The target was an ACB (acyl-CoA-binding) domain-containing protein from the leotiomyceta fungi, possibly a single domain of the full protein. Its modelled binding site, made of helices and adjoining loops, was occupied by an antibody Fv.

Target sequence: MPAPQSAQFKKAVEDSRKLKQKPSDTELLDMYALFKQGTQDPPIEQTNAPGMFELKEKAKRNAWQKVVDAGTSPQDAQTQYIKLVGSLKSKYGYDG

Starting Fv: VH: QITLKESGPTLVKPTQTLTLTCTFSGFSLSTTEMAISWIRQPPGKALEWLASILGDDNTGYNPSLKSRLTVTKDTSKNQVVLTMTNMDPVDTATYYCARVHLNTLDYWGQGTLVTVSS VL: DIQMTQSPSSLSTSVGDRVTITCRASQDIIDYFAWYQQKPGKAPKLLIYDADYLESGVASRFSGSGSGTDFTFTISSLQPEDVATYFCQQDKKVPYTFGQGTKLEIK

Binder residues carry H: for the heavy chain or L: for the light chain, and target residues have no prefix. Numbering runs sequentially along each chain and follows no antibody scheme. One part of the site comprised the loop K22, P23 and S24, with helical D25 and L28. The other comprised the loop M52, F53 and E54, with helical L55 through K60 and N62. Every structure and outcome here was computed, and none was tested in the laboratory.

## Variant 1: L:Y53→R/L:K93→Q

In the starting design, the first parent, L:Y53 in CDR-L2 lay against K22 and L:K93 in CDR-L3 grazed E54. The variant ranked about level with the parent and was not kept. L:R53 retained the K22 contact, hydrogen-bonded to the P23 backbone and formed a salt bridge with D25, while L:Q93 had no lasting contact. The new polar bonds may only have repaid the cost of removing water from those groups.

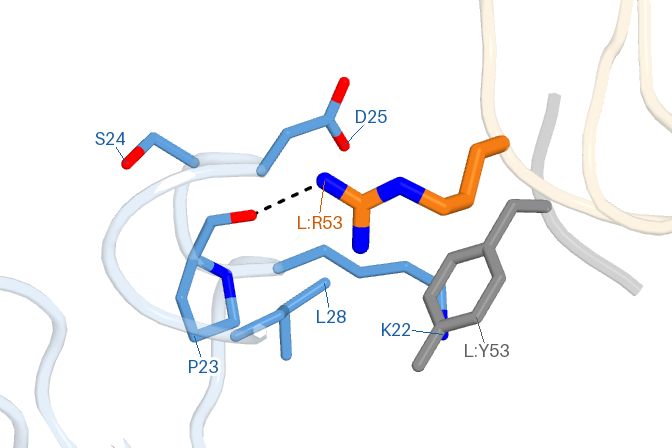
L:Y53→R near K22, P23, S24, D25 and L28, with the old side chain gray, the new one orange and target residues blue. Dashes in these pictures mark polar contacts in a single prediction; the description keeps to bonds found in a majority of the models.

## Variant 2: L:Y32→E/L:Y49→D

Acids replaced two tyrosines. L:Y32 in CDR-L1 had rested on K56 and E57 and hydrogen-bonded to E57 and K60, and framework L:Y49 had leaned on K22. Predicted binding was essentially unchanged, so the parent stayed. L:E32 paired with K56, L:D49 only brushed K22, and the H:T32 backbone gained a hydrogen bond to K58. H:N103 lost its packing against L55 and K56. Polar gains plausibly offset the lost contacts.

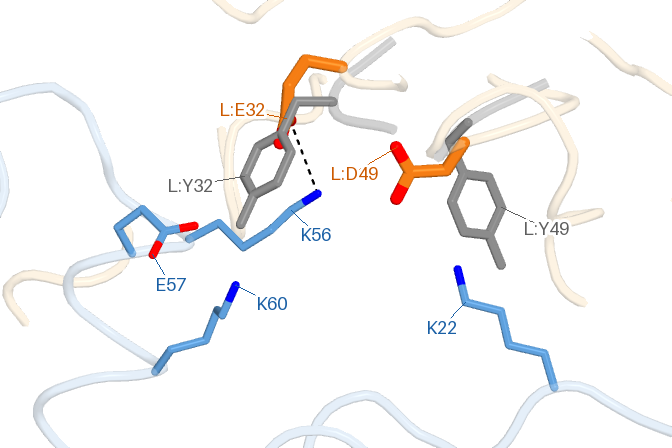
L:Y32→E/L:Y49→D with K22, K56, E57 and K60.

## Variant 3: H:E33→Y/H:G60→A

H:E33 in CDR-H1 had scarcely reached L55 and A59, and H:G60 in CDR-H2 had made only glancing contact with F53. This pair outperformed the parent in silico and was carried forward. H:Y33 spread across L55, K58 and A59, and H:A60 met F53, although H:V100 stopped packing against L55 and H:N103 against K56. Both mutations added nonpolar surface where contact had been thin, so either could account for the gain.

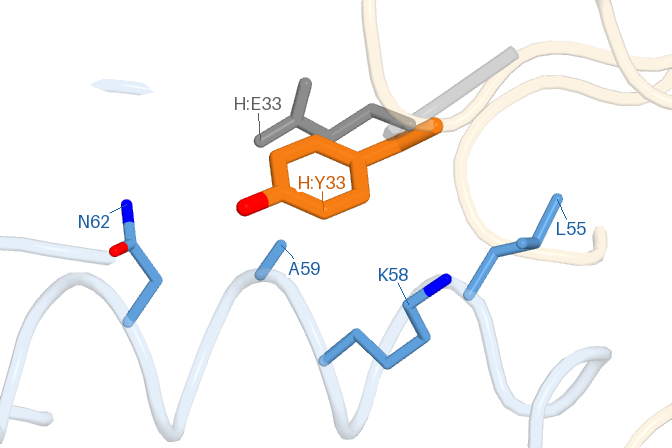
H:E33→Y beside L55, K58, A59 and N62.

## Variant 4: H:T31→E/H:A35→M/L:Y53→R

In CDR-H1, H:T31 had no stable target contact and H:A35 just reached L55, while L:Y53 still sat against K22. Together the mutations were predicted to boost binding, and the variant became the parent. H:M35 packed against L55, L:R53 now lay on L28, and H:E31 stayed unengaged. H:N103 gained a hydrogen bond to the F53 backbone, while H:S52 lost its packing on that residue. A long, flexible methionine reaching a leucine was a plausible cause, particularly as the arginine had brought no gain in variant 1, but no mutation was tested alone.

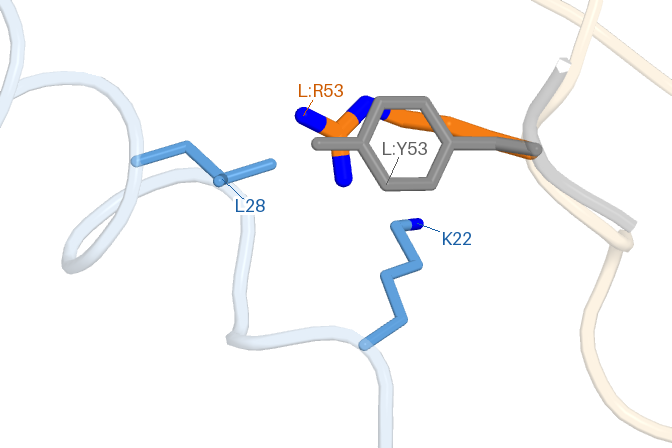
L:Y53→R with K22 and L28.

## Variant 5: H:N103→Y/L:Y49→W

H:N103 in CDR-H3 had hydrogen-bonded to the backbone of F53, L55 and K56 and packed against L55, whereas L:Y49 only skimmed D25. The variant ranked lower and was dropped. H:Y103 contacted L28 and K56, and L:W49 contacted K22 and L28. Salt bridges appeared from L:E55 to K22 and from L:D91 to K56, as did a backbone hydrogen bond between H:L102 and K56. These additions apparently could not replace the bonds that the compact asparagine amide had made to the target's main chain.

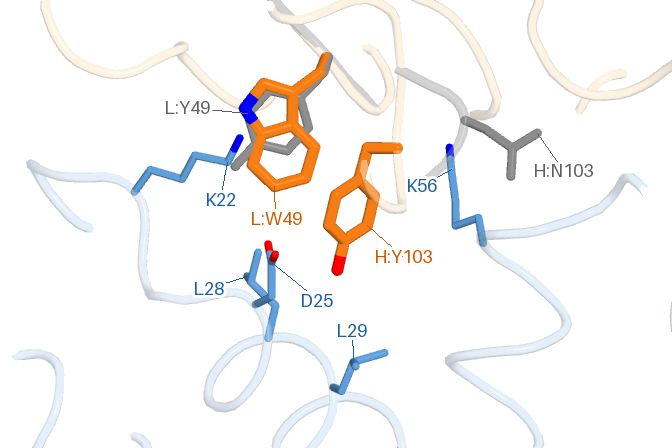
H:N103→Y/L:Y49→W with K22, D25, L28, L29 and K56, the old binder laid onto the new pose.

## Variant 6: H:S28→P/H:E31→A/H:H101→R

Neither H:S28 and H:E31 in CDR-H1 nor H:H101 in CDR-H3 had touched the target consistently. By the model, the variant was less likely to bind, and the parent was retained. H:P28 and H:A31 remained out of steady contact, while H:R101 packed against D25 and formed a salt bridge with it, but came close to K22. Repulsion from that lysine may have outweighed the bridge, or proline may have strained CDR-H1.

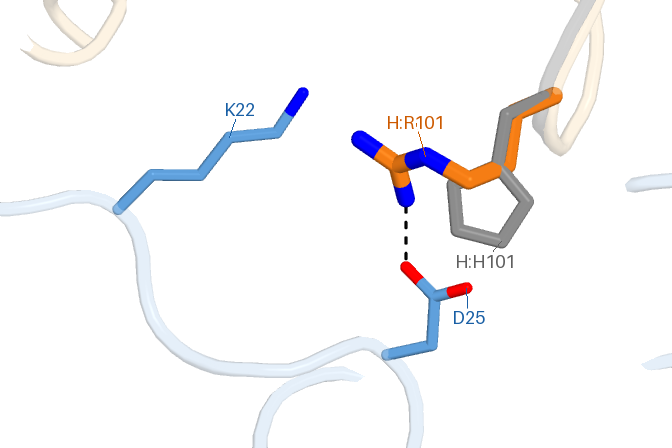
H:H101→R near K22 and D25, with the old binder superposed on the new pose.

## Variant 7: H:Y33→W/L:Y96→L

H:Y33 had covered K58 and A59 and hydrogen-bonded to N62, and L:Y96 in CDR-L3 had bonded to the F53 backbone. The pair underperformed in silico and was set aside. H:W33 packed against K58, A59 and N62 without the hydrogen bond, and L:L96 had no persistent contact. L:Y32 gained a hydrogen bond to K60, while L:D31 lost its salt bridge to K56. Removing either tyrosine's hydroxyl could explain the decline.

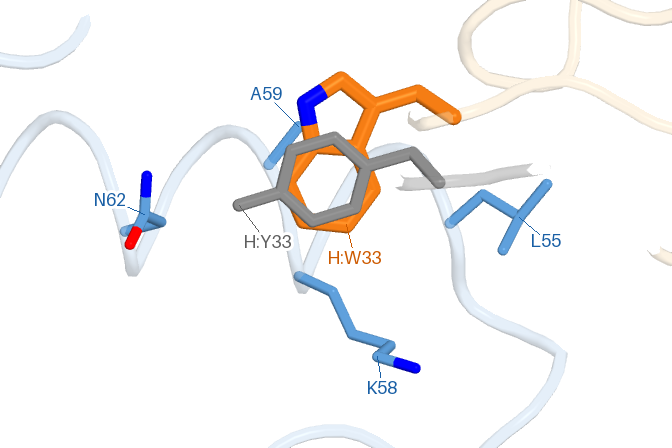
H:Y33→W beside L55, K58, A59 and N62.

## Variant 8: L:I30→G/L:V94→L

In this parent, neither L:I30 in CDR-L1 nor L:V94 in CDR-L3 held a steady contact. The variant was expected to be a stronger binder and took over as parent. L:L94 reached F53, while L:G30 stayed off the target. H:Y33 regained L55 and L:Y32 bonded to K60. H:N103 shifted its packing from L55 to K56 and lost its bond to F53, and L:D31 lost its bridge to K56. The longer leucine probably suited the phenyl ring, though glycine may also have let CDR-L1 settle differently.

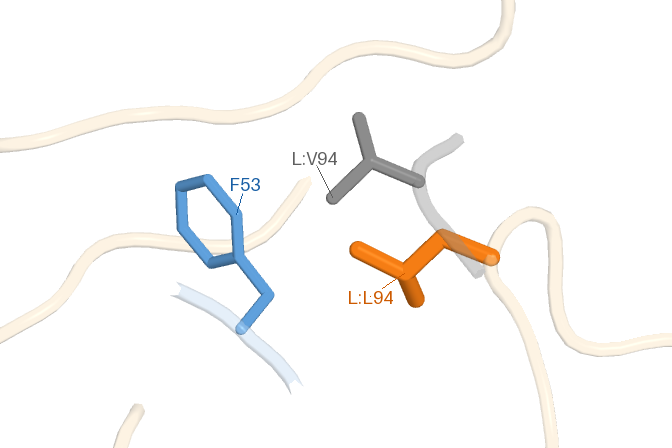
L:V94→L next to F53.

## Variant 9: L:Y32→F/L:L94→D

L:Y32 had packed against K56 and E57 and hydrogen-bonded to E57 and K60, and L:L94 had rested on F53. The mutations were predicted to diminish binding sharply and were discarded. L:F32 kept the packing without the hydrogen bonds, and L:D94 lost F53. H:Y33 came off L55 and H:N103 stopped packing against K56, though L:D31 recovered its salt bridge. Since variant 2 had tolerated losing L:Y32, the likelier cause was a carboxylate placed by the hydrophobic F53.

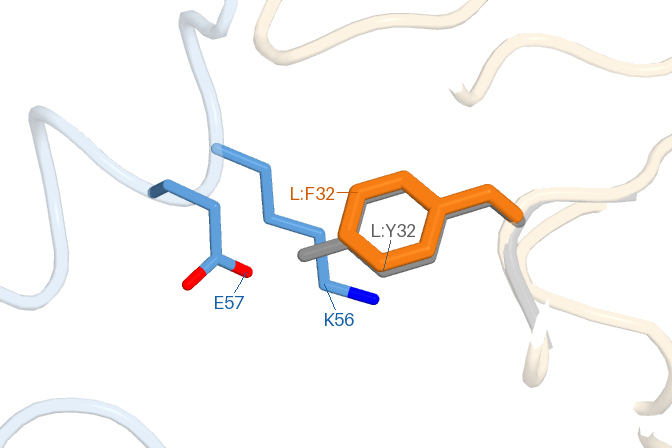
L:Y32→F with K56 and E57, the old binder overlaid on the new pose.

## Variant 10: L:D50→M/L:S56→L

Both mutations fell in CDR-L2, where L:D50 had formed a salt bridge with K56 and L:S56 had no regular contact. The ranking hardly moved, and the parent stood. L:M50 packed against L28 and K56, and L:L56 remained uninvolved. Nonpolar contact with the leucine and the lysine's aliphatic stem seemed a fair trade for the charge pair.

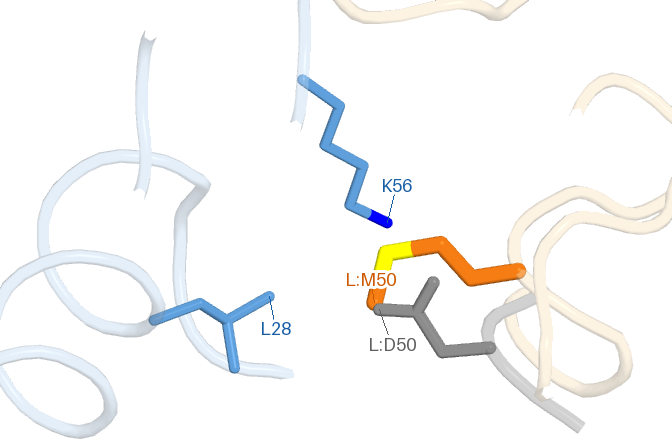
L:D50→M with L28 and K56.

## Variant 11: H:M34→V/H:N58→D/L:D91→N

H:M34 in CDR-H1 had grazed L55, H:N58 in CDR-H2 had lain against M52, and L:D91 in CDR-L3 had brushed K56. The variant ranked higher and became the parent. H:V34 and H:D58 made the same contacts as their predecessors, and L:N91 had no steady one. The contacts did not explain the improvement.

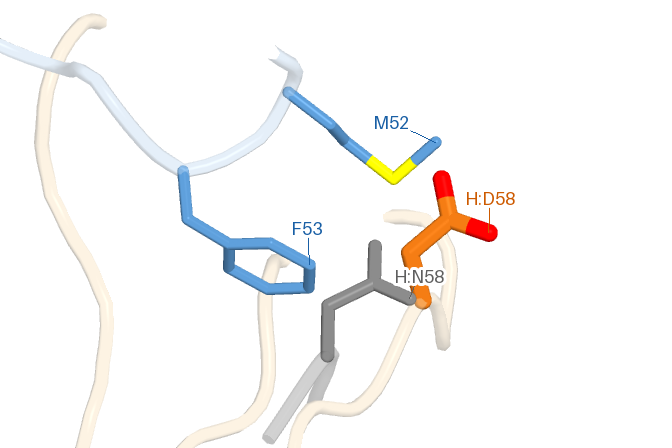
H:N58→D beside M52 and F53.

## Variant 12: H:D56→S/H:N103→S

H:D56 in CDR-H2 had no lasting contact, while H:N103 packed against K56 and bonded to the backbone of L55 and K56. A weaker binder was expected from this pair, which was not adopted. H:S56 stayed unengaged, and H:S103 kept the packing but lost the hydrogen bonds. Serine was probably too short to reach the main chain.

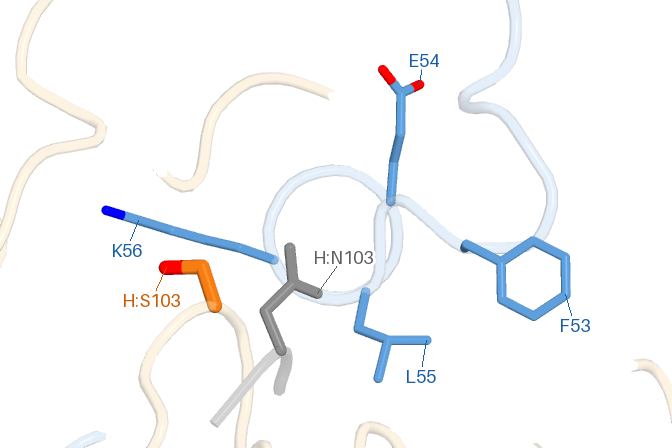
H:N103→S with F53, E54, L55 and K56.

## Variant 13: H:H101→R/H:N103→S/L:F33→L

Of the replaced residues, only H:N103 had engaged the target, at L55 and K56. H:H101 and the CDR-L1 residue L:F33 had no steady partner there. The variant underperformed in silico, leaving the parent in place. H:R101 again bridged to D25, H:S103 only skimmed K56, and L:L33 made no stable contact. Lost backbone bonds were again a likely cost, although the arginine had also appeared in the lower-ranked variant 6.

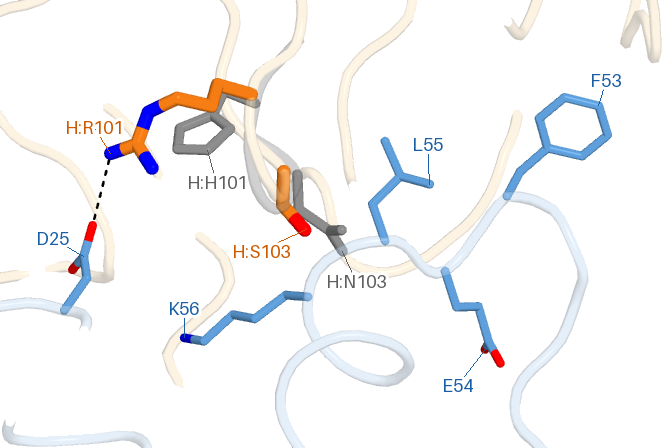
H:H101→R/H:N103→S with D25, F53, E54, L55 and K56.

## Variant 14: H:Y33→L/H:M35→I

H:Y33 had spanned L55, K58 and A59 and bonded to N62, and H:M35 had pressed on L55. By the model, the variant was far less likely to bind, and it was rejected. No reliable pose emerged, so its contacts could not be read. The shorter, branched side chains may have failed to fill the space around L55.

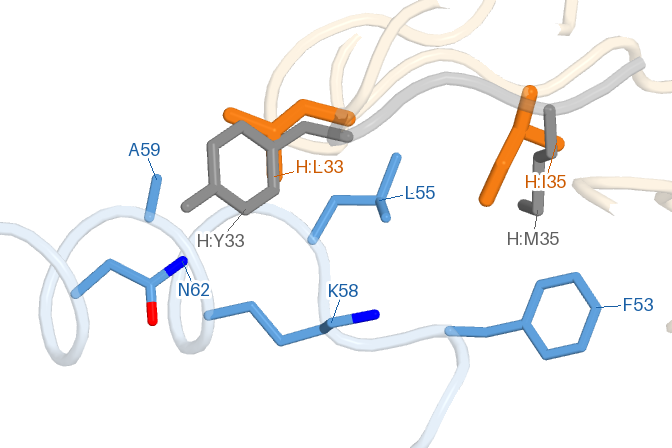
H:Y33→L/H:M35→I with F53, L55, K58, A59 and N62.

## Variant 15: H:Y33→L/H:D58→N

The tyrosine over L55, K58, A59 and N62 again became leucine, while H:D58, on M52, reverted to asparagine. This variant ranked far lower and was not kept. H:L33 reached only A59, H:N58 still contacted M52, and L:R53 lost L28. Because earlier parents had carried H:N58, losing the tyrosine's broad ring and hydroxyl was the more probable cause, though the reversion may have contributed.

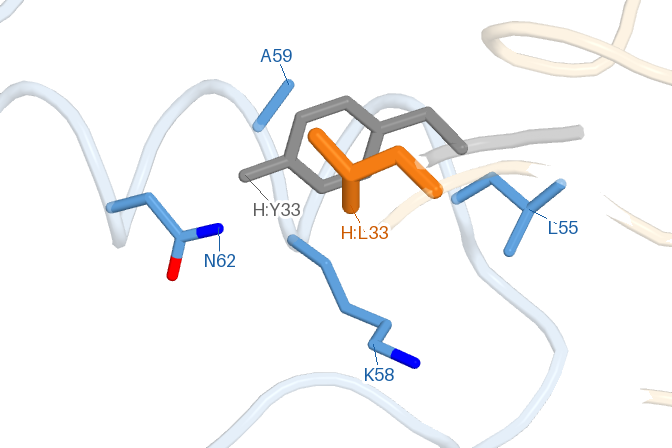
H:Y33→L beside L55, K58, A59 and N62.

## Variant 16: H:M35→V/H:S52→W/L:D50→Q

H:M35 had packed against L55, H:S52 in CDR-H2 had just reached F53, and L:D50 had bridged to K56 while lying near the like-charged D25. The variant was expected to be a much weaker binder and was discarded. Its placement on the target was too uncertain to assign contacts. Tryptophan may have crowded F53, or valine fallen short of L55. The salt bridge was a less likely cause, since variant 10 had tolerated its replacement.

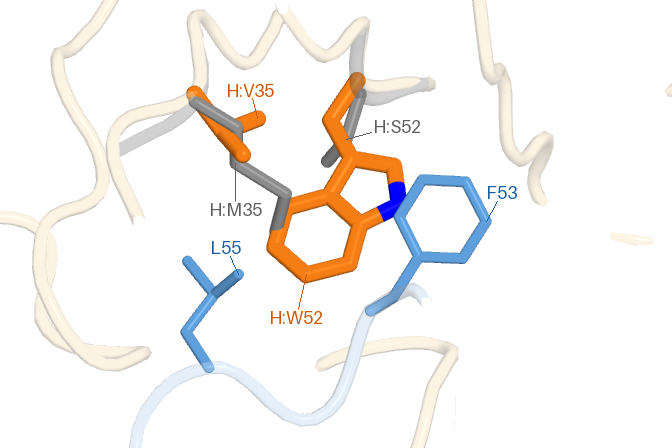
H:M35→V/H:S52→W with F53 and L55, the variant laid onto the parent's pose.

## The resulting design

Variant 11 was the best overall, ranking far higher than the start with a confidently predicted interface. It carried H:T31→E/H:E33→Y/H:M34→V/H:A35→M/H:N58→D/H:G60→A and L:I30→G/L:Y53→R/L:V94→L.

Final Fv: VH: QITLKESGPTLVKPTQTLTLTCTFSGFSLSETYVMISWIRQPPGKALEWLASILGDDDTAYNPSLKSRLTVTKDTSKNQVVLTMTNMDPVDTATYYCARVHLNTLDYWGQGTLVTVSS VL: DIQMTQSPSSLSTSVGDRVTITCRASQDIGDYFAWYQQKPGKAPKLLIYDADRLESGVASRFSGSGSGTDFTFTISSLQPEDVATYFCQQNKKLPYTFGQGTKLEIK

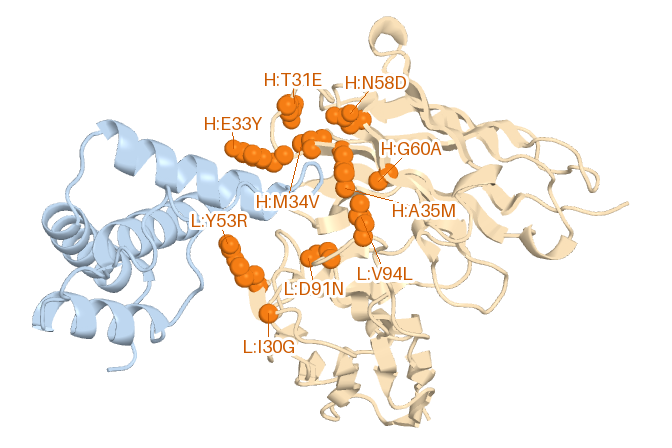
The final complex, with the target pale blue, the binder pale orange and side chains that differ from the start as orange spheres.

The predictions favored nonpolar cover for M52, F53 and L55, though mutations always came in groups and individual roles remained inferences. Tyrosine at H:33 lay along L55, K58 and A59 and bonded to N62, and methionine at H:35 reached L55. Leucine at L:94 and alanine at H:60 joined H:L54 around F53, while H:L54 and H:D58 covered M52. The predictions also favored asparagine at H:103, bonded to the backbone of L55 and K56, as every variant replacing it ranked lower.

The charged side of the site appeared more permissive. L:D31 and L:D50 paired with K56, L:D52 with K22 and L:R53 with D25, while L:Y32 and H:L102 added packing. Yet trading packing and salt bridges at L:32 or L:50 left the ranking about level, and extra bridges did not reliably raise it.

The changes to avoid, judging by the lower-ranked variants, were leucine at H:33 and an acid at L:94, along with tyrosine or serine at H:103. Less clearly separated from their companion mutations were β-branched residues at H:35, tryptophan at H:33 or H:52, arginine at H:101 and loss of the L:Y96 hydroxyl.